# Side-chain replacements in a minibinder against an Acinetobacter integrase domain

A binder for this site on the Acinetobacter integrase catalytic domain-containing protein faces a problem of mixed chemistry. The largely helical surface sets aliphatic and aromatic side chains among lysines, arginines and glutamates, and covering the former risks stripping water from the latter. All structures and binding outcomes described here are computed, so experiments might show something different.

Target sequence: MEYRCLMPSIGTRKLYWLIKGKLLQRGLKCGRDQLFKILKEHNLLIRPKRRYTKTTDSKHWMKKHPNLLKDYSAVQANEVFVSDITYVESAEGVHYLSLVTDAYTRQIKGYKLSNDMRAENVVQALHMAMQHVTDRATRMIHHSDRGSQYCSELYQSALRHYGVCPSMTDGGDCYQNALAERINGILKQEFLITRCQTMKELDHLIAESIMIYNCYRPHLSLNMNTPNQTYEQTKTELIA

Starting design, a three-helix minibinder of 69 residues: DEDEEEIAFLLNIIEILLEAFPQFPYARKRFEYFRDKLRRGGSRSDRREFLQLLVENAAIIAVALEKSQ

In silico complex, binder last:
Amino acid sequence: MEYRCLMPSIGTRKLYWLIKGKLLQRGLKCGRDQLFKILKEHNLLIRPKRRYTKTTDSKHWMKKHPNLLKDYSAVQANEVFVSDITYVESAEGVHYLSLVTDAYTRQIKGYKLSNDMRAENVVQALHMAMQHVTDRATRMIHHSDRGSQYCSELYQSALRHYGVCPSMTDGGDCYQNALAERINGILKQEFLITRCQTMKELDHLIAESIMIYNCYRPHLSLNMNTPNQTYEQTKTELIA
Amino acid sequence: DEDEEEIAFLLNIIEILLEAFPQFPYARKRFEYFRDKLRRGGSRSDRREFLQLLVENAAIIAVALEKSQ
Repeated sequence: MEYRCLMPSIGTRKLYWLIKGKLLQRGLKCGRDQLFKILKEHNLLIRPKRRYTKTTDSKHWMKKHPNLLKDYSAVQANEVFVSDITYVESAEGVHYLSLVTDAYTRQIKGYKLSNDMRAENVVQALHMAMQHVTDRATRMIHHSDRGSQYCSELYQSALRHYGVCPSMTDGGDCYQNALAERINGILKQEFLITRCQTMKELDHLIAESIMIYNCYRPHLSLNMNTPNQTYEQTKTELIA
Repeated sequence: DEDEEEIAFLLNIIEILLEAFPQFPYARKRFEYFRDKLRRGGSRSDRREFLQLLVENAAIIAVALEKSQ
């Protein structure tokens, strides 16, 4: 049997190098592999796995919109937004988090925490996302699953108000719908792990978590840039 | 002893993290929680829980440390 050495993730190796530098700046000694030895002793040296969520489209008789992303990928910021709803918990019970994400930059542009799944909640997340859209593509697309919230007249009227073209999954668009679900998963699994006592505390934690995510969370798909770094690069290229 | 050396090492890392996240009260509360637990004895479970936080957030923390240089 071939044993593969337990290896720290790329992020863990970089983190240790940075920590070692900071310790040396404080006049503190750090063994060559001290953090890795400690991680090994606690059985925390494991190869990271990517998580993918498969999307299952609803087969409703409600009005559906075509998938505009089947042969198209976003090429700039503020061109394609994707949305999904996930659940989160506090000591007060189960809550719902509606997110609006930029498909190019991976920025979370809007959110709404709520106690129900009414269409008004996804509309509020959309309004938040649209508040800061100053430079947009000639054709802006909003992509979602075929959930009743996104099919609702309330949501479709909001999209028409902004002049945004609706797009919905059709069973063949795994990447763009999977992107929305992956962003929900990242936020939930990496940031929203502290149990809050109230919905209000959870709402504040979500707001801070989104700021940290946009500012500090690098993505492989962004060449290890953060969502904010990616957005700033598009602004620089446009000005140049 | 070895546990005491590990606790001191982890406490130094926690201070570095607190300096890297000056504007984020919930992240800071999480780091302060572990600082308190480690100062109060730092059981193996407490130490492992903090190390798991480091591993799970390594990429985010690395970016924050780069920005604080």

Each trial modifies the incumbent, the best design up to that point, and is judged against it.

## Trial 1: E15D, R47S, A58L and V63L

Leucines replace two residues in binder helix 3: A58, which rests against target G11, T12 and L15, and V63, which meets target Y216 and P218. E15D and R47S alter residues that only graze target R26 and H42, respectively. Predicted affinity following these replacements decreases sharply relative to the incumbent.

The variant cannot be placed reliably on the target. Leucine may be too large for the space around binder A58, although the four effects cannot be separated.

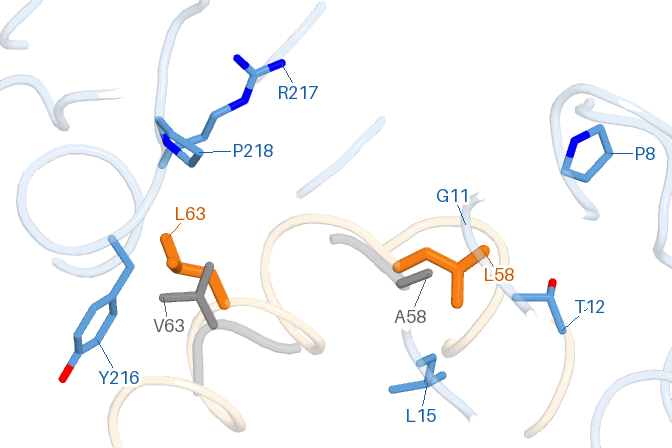
A58L and V63L near target G11, T12, L15, Y216 and P218, with old side chains in gray, new ones in orange and target residues in blue. The close-ups each come from a single predicted structure, whose polar contacts are dashed; the description keeps to bonds found in a majority of the models.

## Trial 2: Y26F

Y26F removes the hydroxyl from a ring in binder helix 2 that lies against target H204, L205 and E208. The variant is predicted to be a stronger binder than the incumbent, and takes its place.

Phenylalanine keeps those contacts and the backbone hydrogen bond to target E208, and also reaches target E201. The ring probably supplies the useful packing, whereas the hydroxyl may cost more to desolvate than it returns.

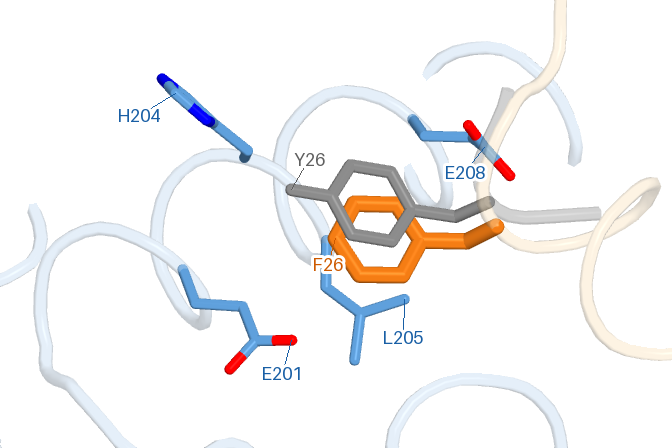
Y26F beside target E201, H204, L205 and E208.

## Trial 3: L53F

Binder L53, in helix 3, has no persistent contact with the target. When L53F is introduced into the incumbent, predicted binding holds steady.

Phenylalanine finds no partner either, which suggests that extra nonpolar surface here lies outside the interface. Leucine is retained.

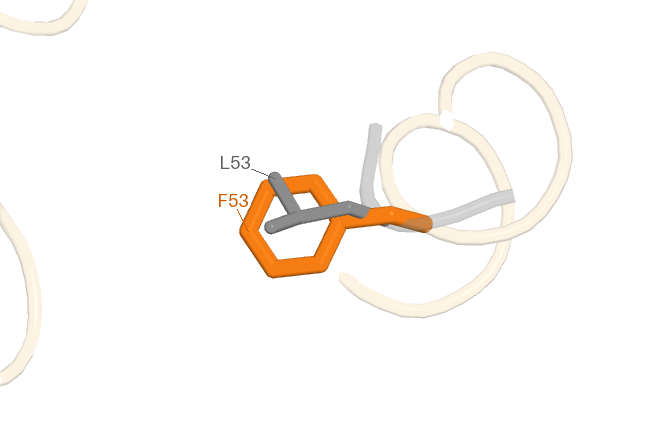
L53F, with no target residue near enough to appear.

## Trial 4: F21W, F26N, I60Y and A64W

Binder F21, in a loop, and A64, in helix 3, both touch target Y216 and both become tryptophan. I60Y enlarges a residue lying against target F191, Y216 and R217, while F26N removes the ring beside target H204 and L205. Computed affinity for the target worsens.

Binder Y60 meets target E190 and F191, but the other three new residues make no lasting contact. The backbone hydrogen bond from binder A27 to target E208 also disappears. Added bulk and the missing ring may together unseat this side of the binder.

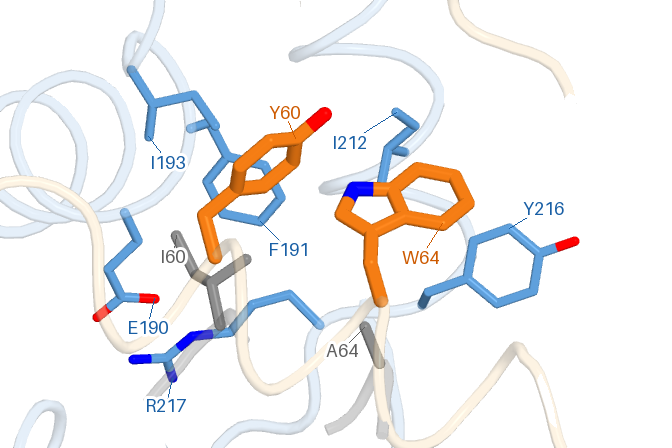
I60Y and A64W near target E190, F191, Y216 and R217.

## Trial 5: E6H

E6H replaces a glutamate in binder helix 1 that touches target I38, hydrogen-bonds to target H42 and sits near the like charge of target E41. In the prediction, the variant performs on par with the incumbent.

Histidine keeps only the I38 contact, while binder E66 and S68 gain interactions elsewhere. Relief of charge repulsion plausibly offsets the lost hydrogen bond. The glutamate stays.

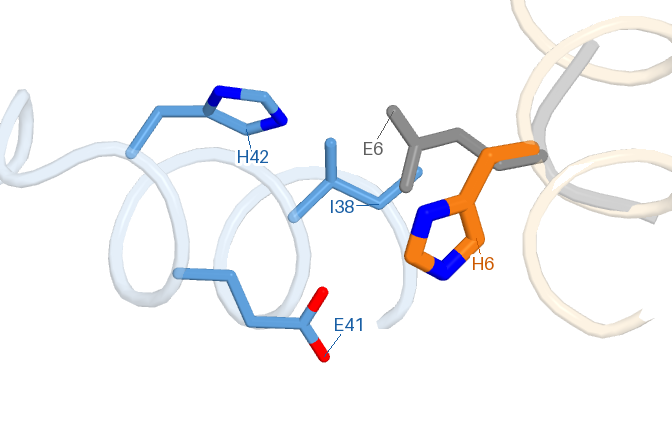
E6H beside target I38, E41 and H42.

## Trial 6: F24N

Binder F24 extends from the loop before helix 2 onto target E208, M211, I212 and Y216. Following F24N, modelled affinity falls far below that of the incumbent.

No dependable bound arrangement emerges. A small polar amide presumably cannot cover this largely nonpolar patch as a phenyl ring does, and here the loss traces to a single replacement.

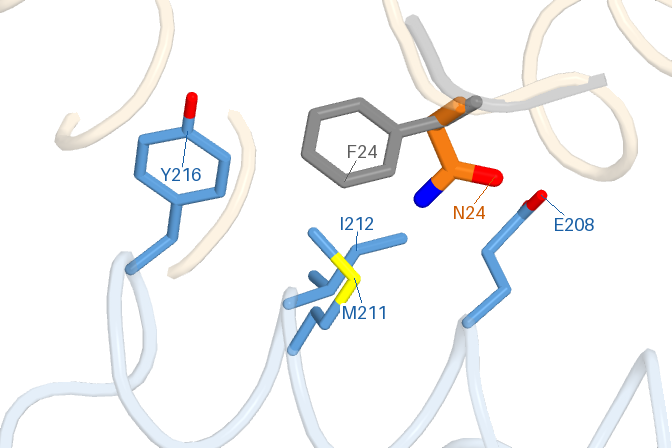
F24N superimposed on the earlier design's pose, with target E208, M211, I212 and Y216.

## Trial 7: F26W, A58Y, A62S and Q69S

F26W enlarges the binder ring beside target H204 and L205, and A58Y enlarges the residue facing target G11, T12 and L15. Serines replace binder A62, which touches target K14, and the terminal Q69, which brushes target K22. The variant is expected to be a much weaker binder than the incumbent.

The binder shifts position. Its W26 meets target I212 instead of the former partners, its Y58 lacks the contact with target T12, and its F24 and A27 lose their hold on target E208. Both serines make only glancing contact. Either larger ring could be forcing the displacement.

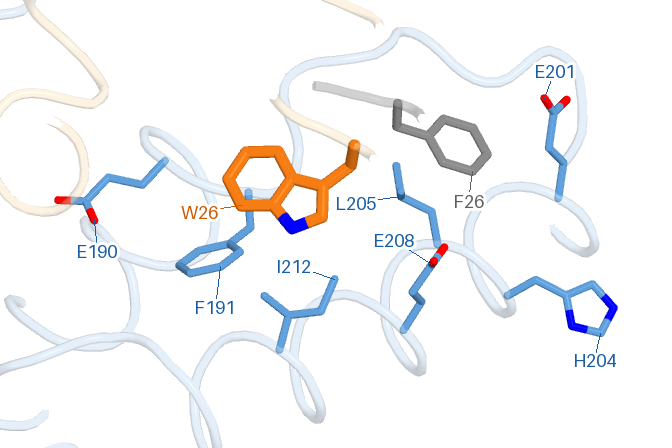
F26W with surrounding target residues, including H204, L205, E208 and I212.

## Trial 8: P25R

Binder P25, at the start of helix 2, lies just within reach of target E208. When P25R is introduced into the incumbent, predicted binding declines.

The new residue forms a backbone hydrogen bond to target E208, and binder R30 gains contact with target T194. However, binder A62 and V63 lose target K14 and T226, respectively. These exchanges do not clearly explain the decline. Proline may help by stiffening the backbone between binder F24 and F26.

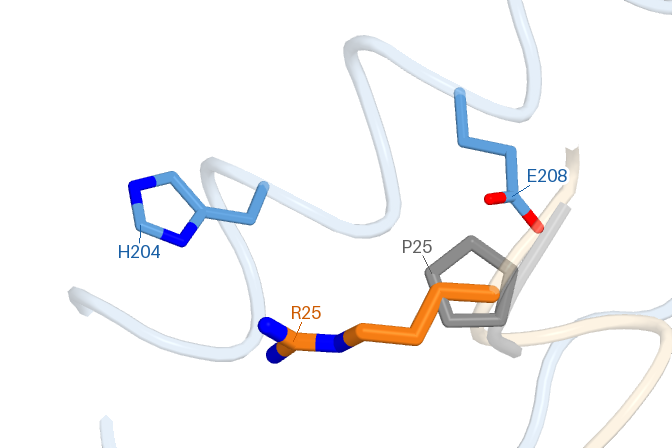
P25R near target H204 and E208.

## Trial 9: S68A

S68A removes a hydroxyl at the end of binder helix 3 that hydrogen-bonds to target K22. Computed affinity for the target is maintained.

Alanine scarcely reaches the lysine, so the bond appears to contribute little, as is common where water can substitute for a polar partner. The replacement is not adopted.

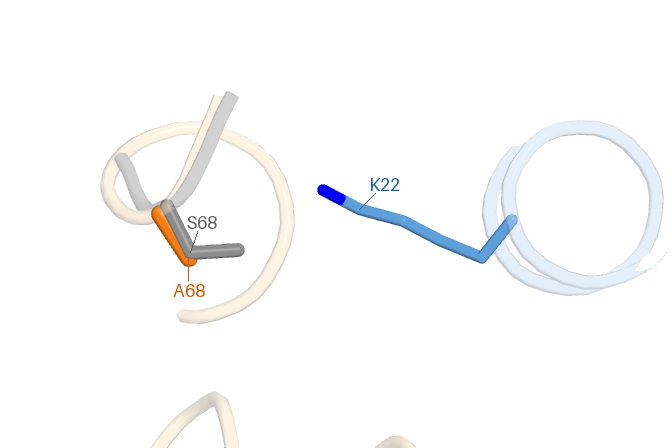
S68A beside target K22.

## Trial 10: F9Y, L51P, N57F and E66R

F9Y adds a hydroxyl to the binder helix 1 ring nestled among target L23, Q34, L35 and I38. In helix 3, L51P replaces a residue covering target I38, L39 and H42, N57F one skimming target E190, and E66R the salt-bridge partner of target K14. The modelled variant performs far worse than the incumbent.

Its position on the target is too uncertain to assign contacts. Proline could disrupt the helix, arginine could repel the lysine, and the hydroxyl could be buried without a partner, but no cause is isolated.

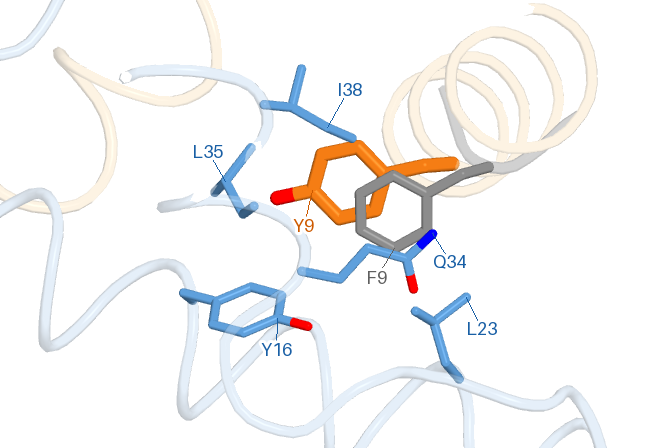
F9Y overlaid on the earlier design's pose, among target Y16, L23, Q34, L35 and I38.

## Trial 11: N12F, I16H, R30F and L65M

In binder helix 1, N12 touches target L23 and L28, and I16 touches target K22 and L23. Binder R30 leans on target I193, and binder L65 on target L18. Following N12F, I16H, R30F and L65M, predicted affinity decreases greatly relative to the incumbent.

There is no trustworthy structure of the complex to explain why. One possibility is that the more polar histidine suits the aliphatic surface around target L23 less well than isoleucine.

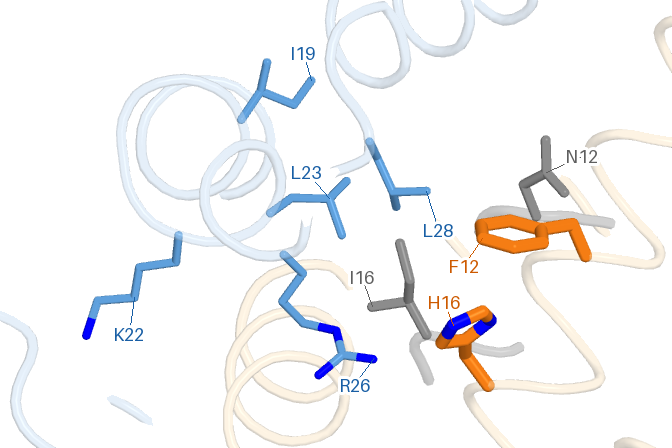
N12F and I16H near target I19, K22, L23, R26 and L28.

## Trial 12: F24K

F24K puts a flexible, charged chain in place of the binder loop ring that covers target E208, M211, I212 and Y216. The variant is predicted to be a far weaker binder than the incumbent.

Lysine makes no stable contact, even with the acidic target E208, and binder F26 loses its packing against target E201, H204 and L205. Together with F24N, this suggests that the ring both covers its own patch and steadies its neighbor.

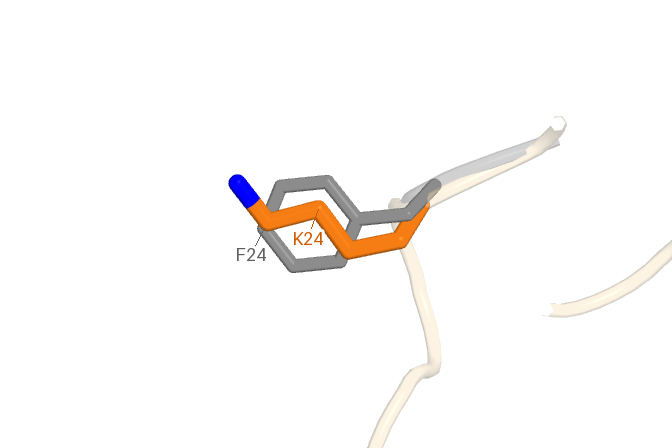
F24K with the old binder superimposed on the new pose and no target residue close enough to draw.

## Trial 13: K67Y

Binder K67, late in helix 3, lies against target Y216. When K67Y is introduced into the incumbent, modelled binding is essentially unchanged.

Tyrosine preserves that contact and adds a hydrogen bond to target Q229, while binder F9 loses touch with target L23. The changes may cancel, or each may be worth little. Lysine remains.

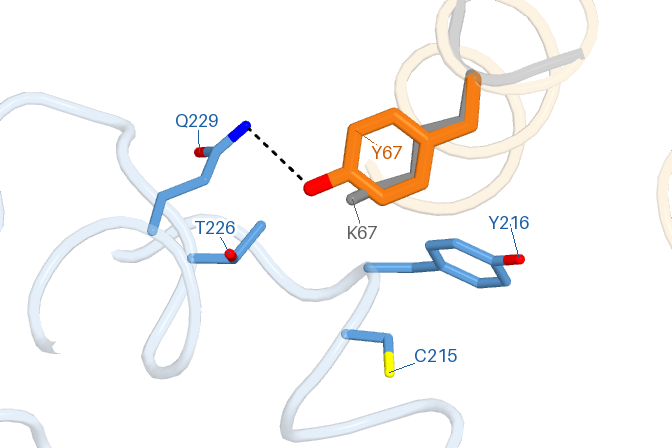
K67Y with target C215, Y216, T226 and Q229.

## Trial 14: Q52R, E56N, I60T and L65I

All four replacements lie in binder helix 3. Q52R alters a residue that grazes target L44, and E56N one with no regular partner. I60T shrinks the side chain against target F191, Y216 and R217, and L65I moves the branch point of the one against target L18. Computed affinity improves, and the variant becomes the incumbent.

Binder T60 keeps target Y216 and R217 but gives up F191, while binder I65 spans target L18 and K22. Binder R52 and N56 only brush target L44 and E190, and binder R30 gains a hydrogen bond to target T194. An easier fit may contribute, as may the removal of negative charge near E190, but the credit belongs to the set.

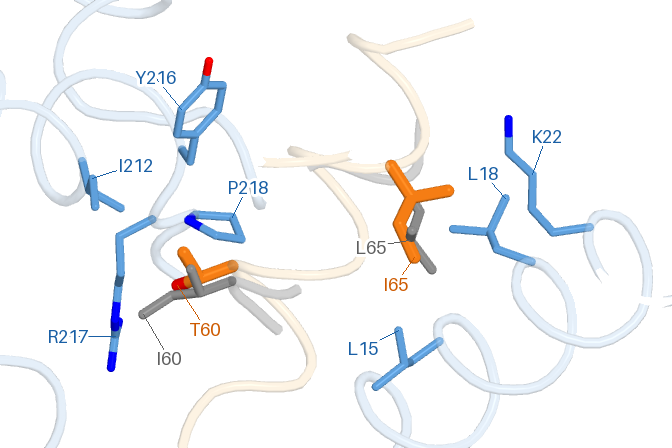
I60T and L65I near target L18, K22, Y216 and R217.

## Trial 15: L54W, A58F, V63W and K67V

In helix 3, binder L54 lightly touches target L15 and L35, A58 faces target G11, T12 and L15, and V63 meets target Y216 and P218. Binder K67 contacts target Y216 and hydrogen-bonds to the backbone of target C215. With L54W, A58F, V63W and K67V, the design is predicted to perform far worse than the incumbent.

No credible binding geometry results. Three new rings may overcrowd this helix face, consistent with the earlier variants that enlarge position 58.

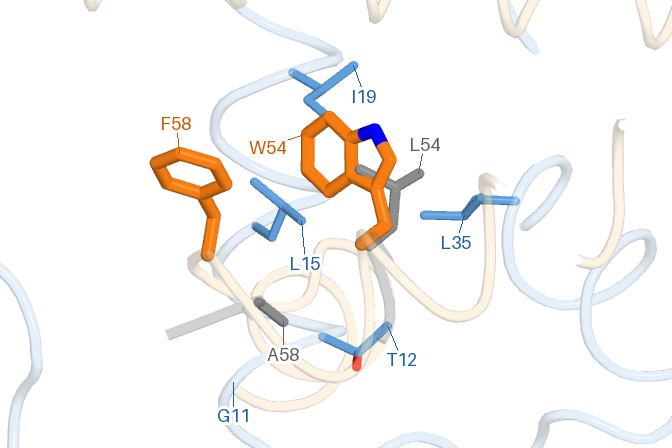
A58F and L54W placed on the earlier design's pose, near target G11, T12, L15, I19 and L35.

## Trial 16: F26A, V55I, T60M and A62I

F26A removes the binder ring that contacts target E201, H204, L205 and E208. Three helix 3 residues grow: V55I against target L39, T60M against target Y216 and R217, and A62I against target K14 and L15. With the incumbent as reference, predicted affinity decreases steeply.

Binder A26 loses target E201 and H204, and binder I55 keeps target L39. Binder M60 trades target R217 for F191 and I212, and binder I62 adds target G11 and L18, but binder A58 parts from target T12. The missing ring, crowding along helix 3, or both may outweigh the new contacts.

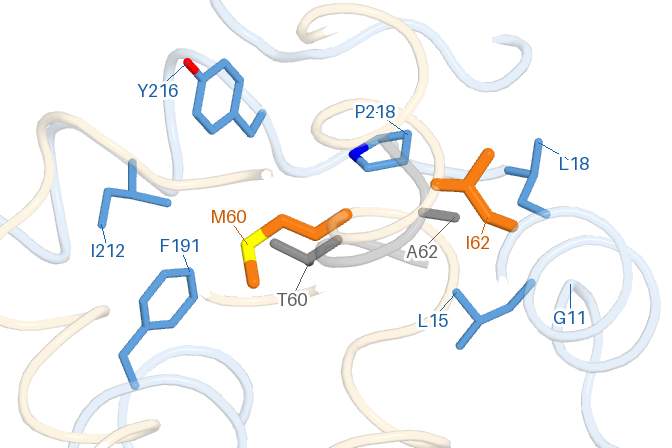
T60M and A62I near target G11, L15, L18, F191, I212 and Y216.

## The resulting design and the target's preferences

The best design overall comes from trial 14 and carries Y26F, Q52R, E56N, I60T and L65I. It is predicted to bind far better than the starting design, with a confidently modelled interface.

Final sequence: DEDEEEIAFLLNIIEILLEAFPQFPFARKRFEYFRDKLRRGGSRSDRREFLRLLVNNAATIAVAIEKSQ

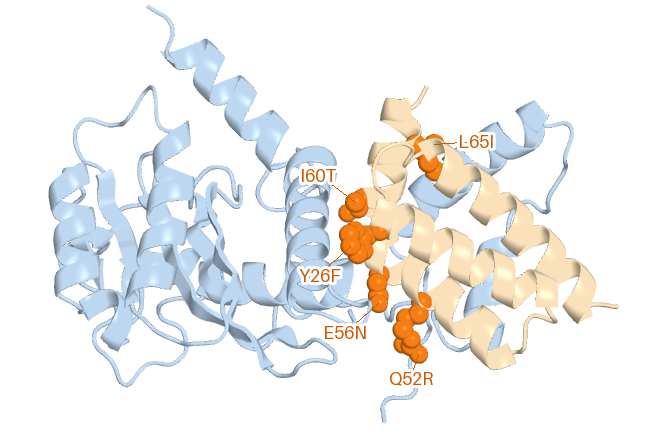
The final complex, with the target in pale blue, the binder in pale orange and side chains that differ from the start as orange spheres.

The predictions most clearly favor phenylalanine at binder positions 24 and 26, lying along the target helix that runs through E201 to Y216, with proline between them. Asparagine or lysine at 24 is very costly, and phenylalanine is preferred to tyrosine at 26.

Elsewhere, the favored interface uses nonpolar binder residues F9, I13, I16, L51, V55 and I61, bordered by salt bridges from binder E19 and E66 to target R26 and K14, although none of these is tested alone. Along helix 3, the predictions favor compact side chains: alanine at 58 and 62, threonine at 60 and valine at 63, with isoleucine at 65. Added bulk on that face, especially at 58, appears best avoided, as does proline within the helix, but this evidence comes entirely from combined replacements. Binder positions 6, 53, 67 and 68 tolerate the single replacements tried, and an extra peripheral hydrogen bond does not by itself ensure better predicted binding.